# A nanobody against a DUF2203 family protein

Target, a DUF2203 family protein from Actinomycetota: MSEEEEKPIRHFSAEEANALLPSVAPLVEELRDAHALMEERQDEVTESIPTNGGGAVHREFREATSRAAKALGGLEELGLVVRDPSSGLVDFPAVREGQEVFLCWRLGEPSVAWFHPPETGFAGREPL

Starting nanobody (VHH): QVQLVESGGGLVQAGDSLRLSCAASGRTYIISAMAWFRQAPGKEREFVAAIGRLLPPPYYADSVRGRFTISKDNAKNTVNLRMNSLKSEDTAIYYCAAIRRSAIDGVTDPENYNYWGQGTQVTVSS

A model of the two together, with the target as the first chain:
Amino acid sequence: MSEEEEKPIRHFSAEEANALLPSVAPLVEELRDAHALMEERQDEVTESIPTNGGGAVHREFREATSRAAKALGGLEELGLVVRDPSSGLVDFPAVREGQEVFLCWRLGEPSVAWFHPPETGFAGREPL
Amino acid sequence: QVQLVESGGGLVQAGDSLRLSCAASGRTYIISAMAWFRQAPGKEREFVAAIGRLLPPPYYADSVRGRFTISKDNAKNTVNLRMNSLKSEDTAIYYCAAIRRSAIDGVTDPENYNYWGQGTQVTVSS
């Protein structure tokens, strides 16, 4: 495969990441909600007998999946990395002292105030 | 920026099981879905199964549904294909592939996949 098709990774400053939170937070909330509904309906879909047109449970599963995909796509278009839809955890790719790191934000936090290297994740995050 | 390496292929008898693994390395956080495709001699590459990094459920080609199971281990950045009840028509080179886009639509089309492994041979004798 050609590397010419690969898009560059956007890197954020803390200021840029914080400026995006009003746009990011609603998408993260939608993703969390849609993902939870999708998972709830997934078990019901796998246990049901298909009917003409799939019935209400199959329709609700498809709608929840579509909502989750749309929210996830919106976040990825902004350049974010979604880590955990259930808790609303996202990372902003960044560069610190010449090294790739992630600025870390979870739904409910007032600002982007943490970072971590790629290998440690949320548990190893440090204050900016 | 992503490398994929398959393993687990081999020669087995019809009715046997086999487990394929695909390990992703590099900037794996840009992957939205991973899939298995296969190609028999003289045939086009065909979709086998796919799974999203964040958005299950898995997808299966009709010819393998109920016999093959795709699963993921996000901690190890691996995707596995457990193949049960193998038939001679399952003989092919199996390729791991990965896609950057978040959309689940088009996961069966090989032209949508940005990264490919080198393939692993599965041969099912009768």

The site spans a helical face of the target (including M38, F61, A68 and L72), strand residues such as V81, E100 and F102, and the acidic N-terminal loop. Numbering runs sequentially along each chain, rather than by an antibody scheme, and all mutations are in the binder. Every structure and effect on binding here comes from computation, not measurement.

## CDR1 and the target's strands

Round 1 makes R27N, and predicted affinity decreases sharply. The binder's R27 forms a salt bridge with target E100 and lies against I9, whereas the mutant cannot be placed on the target with confidence. Asparagine is probably too short, as well as uncharged, to take over this role. The starting design remains the running best.

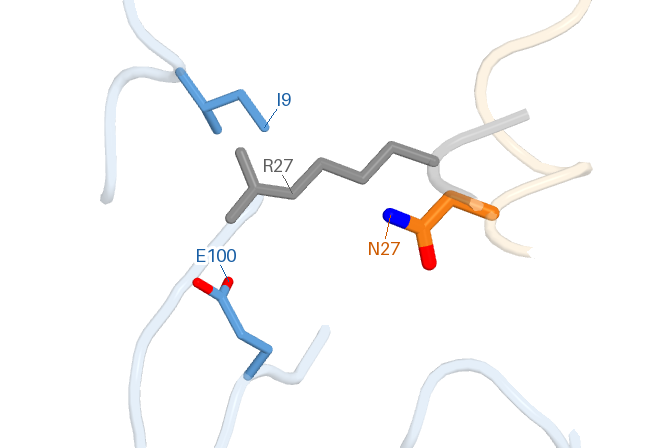
R27N near target I9 and E100, with the old side chain in gray, the new one in orange and target residues in blue. Throughout, dashed lines are the polar contacts of just the one model drawn; the description keeps to bonds found in a majority of the models.

## CDR2 and the helical face

In round 2, G52H is predicted to improve binding greatly and becomes the running best. Glycine has no stable contact, and histidine only grazes target L72. Nearby, the backbone of binder L54 gains a hydrogen bond to target H35, and binder P56 settles against target E39 and Q42, although binder L55 leaves target A69. The histidine may act indirectly, by shaping the loop.

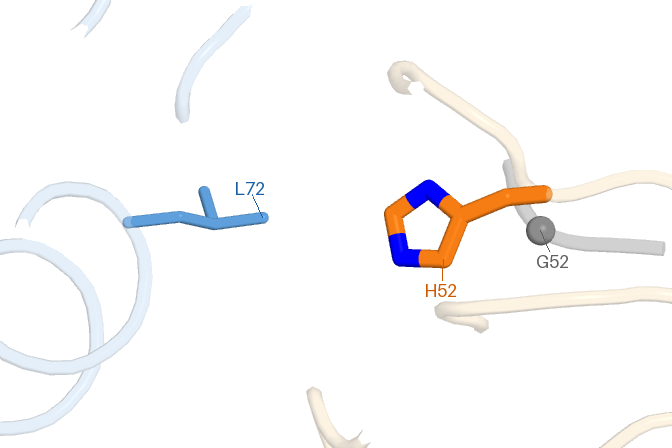
G52H beside target L72.

Round 3 brings I30T+P57L, which increases predicted affinity, and both mutations are carried forward. Proline at 57 meets only target F61, while leucine covers M38, F61 and T65. Position 30 remains marginal, brushing target E6 but no longer I9. Broader nonpolar packing at 57 is a plausible cause, but the mutations are not tested separately, and contacts elsewhere shift too.

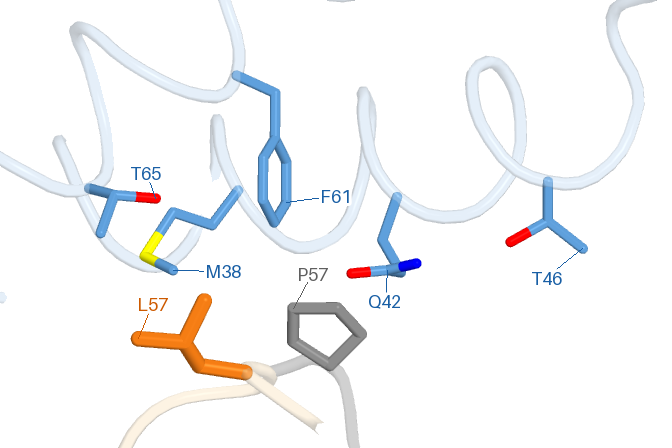
P57L among target M38, Q42, T46, F61 and T65.

L54I, in round 4, leaves predicted affinity about the same and is not adopted. Isoleucine packs against target L72, V82 and P85 just as leucine does. The backbone hydrogen bond to target H35 disappears, while binder L55 gains contact with L72. The patch appears to accept either aliphatic shape.

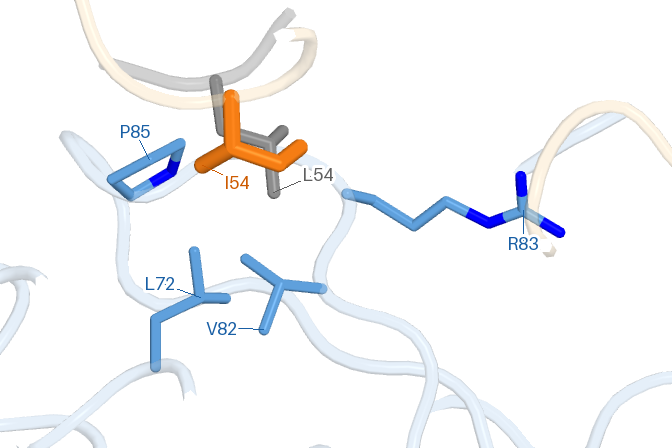
L54I with target L72, V82, R83 and P85.

With P56F in round 5, the nanobody is far less likely to bind, by the model. Proline sits against target M38 and E39, but phenylalanine only skims Q42, and binder L54 loses its hydrogen bond to target H35. Proline's compact ring and restricted backbone may hold the loop in a shape that fits the helix. P56 stays.

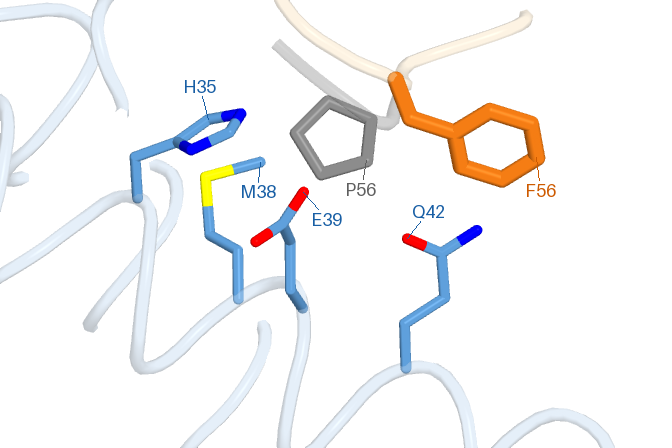
P56F near target H35, M38, E39 and Q42.

Round 6 applies the reversion H52G, and predicted affinity decreases steeply. The light contact with target L72 goes, as do the hydrogen bonds from binder L54 to target H35 and from binder R100 to the backbone of target E5. New packing of binder L55 on target A69 and L72 does not compensate. H52 stays, and rounds 2 and 6 agree that it matters far more than its direct contact suggests.

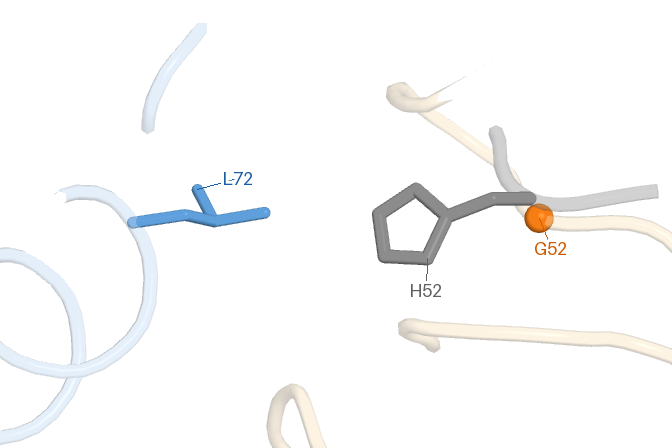
H52G beside target L72.

## Across the CDR loops

Round 7 combines Y29E+L55I+L57S, which is predicted to impair binding severely and is discarded. In the running best, Y29 rests on target V81 and F102, L55 on M38 and A68, and L57 on M38, F61 and T65. The mutant has no reliable modelled placement. Putting a charge and a small polar group on largely nonpolar surfaces is a likely cost, though no single mutation can be blamed.

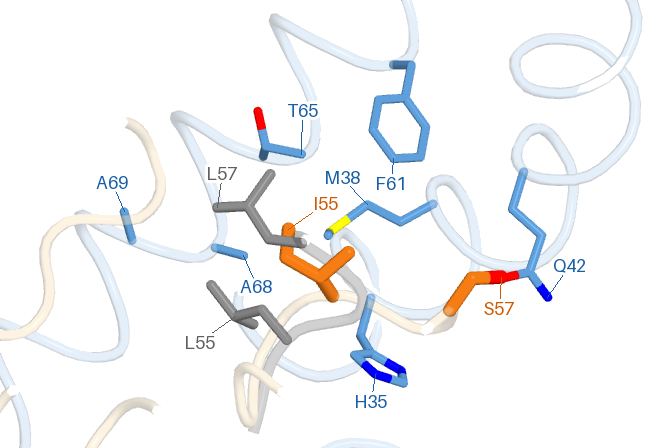
L55I and L57S near target H35, M38, Q42, F61, T65, A68 and A69.

Predicted affinity increases in round 8, with A33V+P58I+S102T, and all three join the running best. Serine at 102 only brushes target E76. Threonine hydrogen-bonds to it through both side chain and backbone, and also packs against target L72, which suits a residue carrying a hydroxyl and a methyl. Neither V33 nor I58 holds a steady target contact. T102 is therefore the most visible explanation, but the other two could contribute through loop shape.

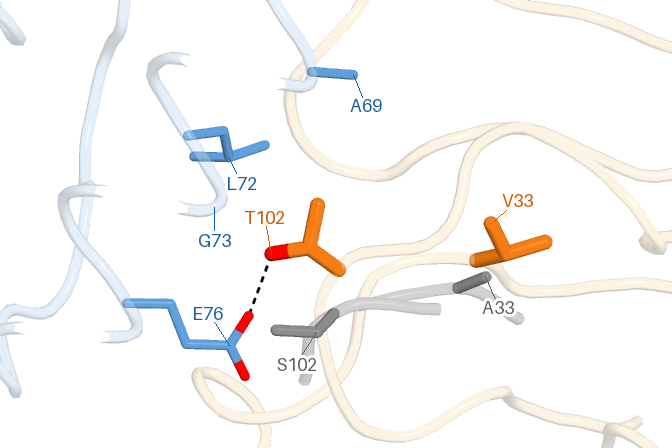
S102T and A33V, shown with target A69, L72, G73 and E76.

Round 9's L54F+L57I is predicted to impair binding and is dropped. Phenylalanine at 54 keeps the backbone hydrogen bond to target H35 and the contact with P85, but loses L72 and V82. Isoleucine at 57 retains target M38 and gives up F61 and T65. Both residues are hydrophobic, so the problem seems to be shape, at one position or both.

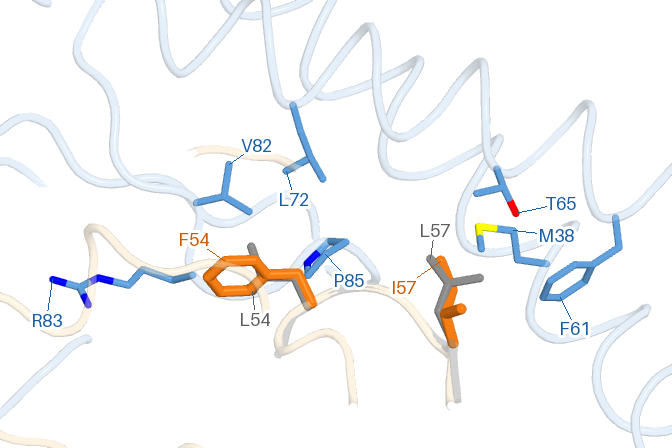
L54F and L57I with target M38, F61, T65, L72, V82, R83 and P85.

T102Q makes little difference to predicted affinity in round 10, so threonine stays. Glutamine lies against target L72 and E76 without either of threonine's hydrogen bonds. Its packing may make up for them, which suggests that those bonds are not essential.

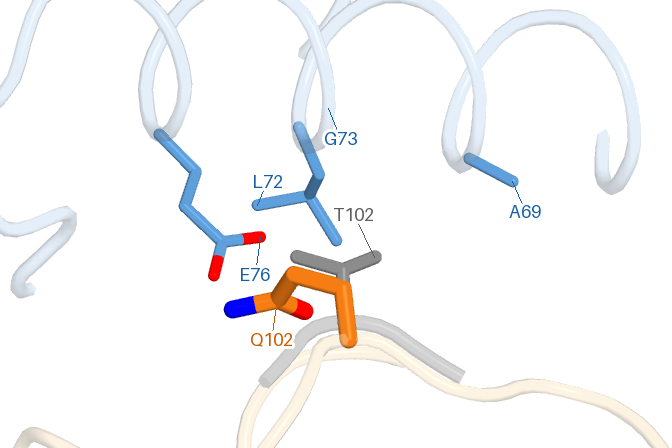
T102Q near target A69, L72, G73 and E76.

In round 11, L54N+L57A+Y115R makes binding much less likely, by the model, and the running best stands. Asparagine at 54 only skims the patch around target L72, V82 and P85, and alanine at 57 scarcely reaches M38. Arginine at 115 loses tyrosine's hydrogen bond to target E6 and hardly meets it, despite their opposite charges. Three contact points loosen together, so their shares of the loss are unknown.

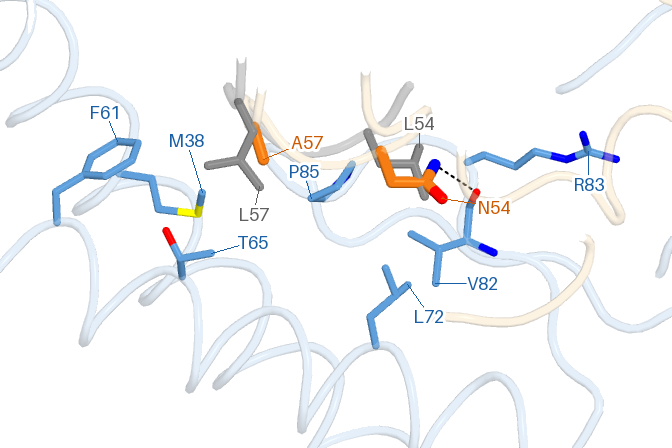
L54N and L57A with target M38, F61, T65, L72, V82, R83 and P85.

## CDR3 and the N-terminal loop

Round 12 introduces R101W, with essentially no change in predicted affinity, and it is not kept. Arginine brushes target E76, whereas tryptophan packs against both E76 and I9. The contacts do not explain why this added packing brings no gain.

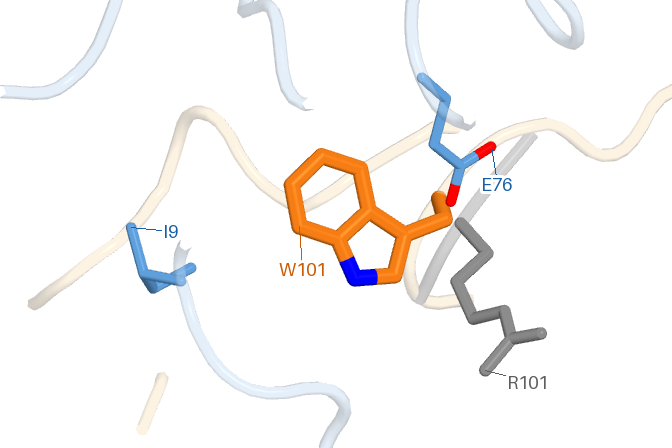
R101W with target I9 and E76.

Predicted affinity also holds steady with N114Y in round 13, and N114 stays. Asparagine has no lasting contact, while tyrosine reaches target S2 and E4. Elsewhere, new contacts include a hydrogen bond from binder Y29 to target E100, but binder T102 loses its backbone bond to target E76. These changes may cancel, or the target's N-terminus may be too mobile to reward packing.

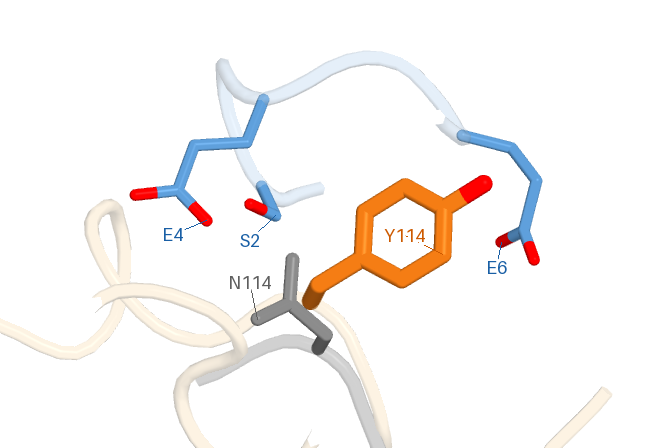
N114Y near target S2, E4 and E6.

## CDR2 and CDR3 on the helices

L54Y+L55Q, in round 14, is predicted to impair binding heavily and is set aside. The two leucines cover target L72, V82, P85, M38 and A68 between them, and the model finds no dependable arrangement for the mutant. Bulk at 54, polarity at 55 or both may disrupt this nonpolar stretch.

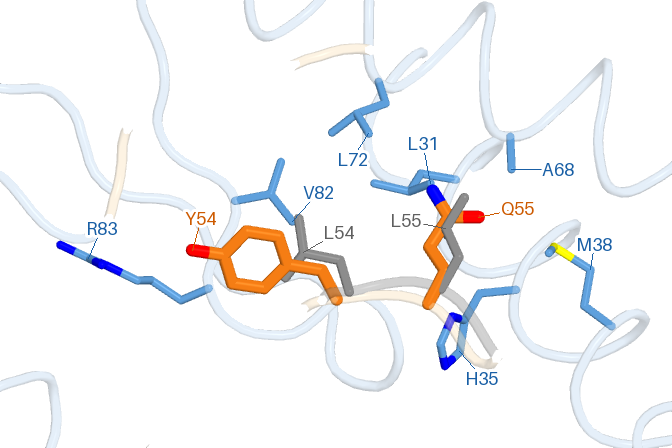
L54Y and L55Q among target L31, H35, M38, A68, L72, V82 and R83.

Round 15 makes I104L, and predicted affinity is about unchanged, so isoleucine is retained. Isoleucine contacts target T65 and A69, while leucine keeps only A69, and binder T102 loses its packing on target L72. The position seems tolerant of a similar aliphatic side chain.

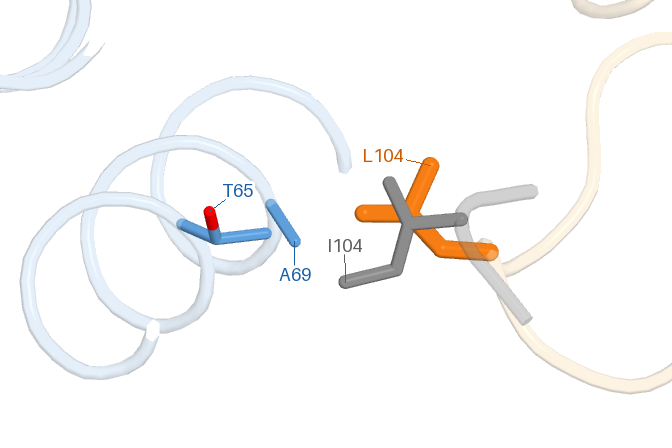
I104L beside target T65 and A69.

## What the target asks of a binder

The best design overall comes from round 8 and carries I30T+A33V+G52H+P57L+P58I+S102T. Its modelled interface is confident, and it is predicted to bind far better than the starting nanobody.

Its sequence: QVQLVESGGGLVQAGDSLRLSCAASGRTYTISVMAWFRQAPGKEREFVAAIHRLLPLIYYADSVRGRFTISKDNAKNTVNLRMNSLKSEDTAIYYCAAIRRTAIDGVTDPENYNYWGQGTQVTVSS

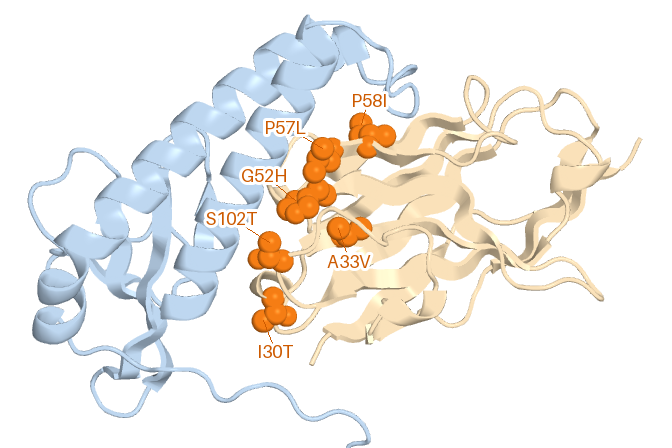
The whole complex, with the target in pale blue, the binder in pale orange and side chains that differ from the start as orange spheres.

The predictions favor a closely fitted, largely aliphatic CDR2. That means leucine or isoleucine at 54 for target L72, V82 and P85, leucine at 55 for M38 and A68, proline at 56 for M38 and E39, and leucine at 57 for M38, F61 and T65. Histidine at 52 is strongly preferred over glycine, probably as support for this loop.

In CDR1, they favor arginine at 27 opposite target E100, and the best design keeps aromatic Y29 on target V81 and F102. In CDR3, threonine or glutamine at 102 suits target L72 and E76, isoleucine or leucine at 104 suits A69, and Y115 supplies a hydrogen bond to target E6. Aromatics at 101 or 114 add contact without predicted benefit.

The clearest changes to avoid are asparagine at 27, glycine at 52 and phenylalanine at 56. The predictions also disfavor designs with an aromatic at 54, or with small or polar residues replacing the CDR2 leucines, although that evidence comes only from combined mutations.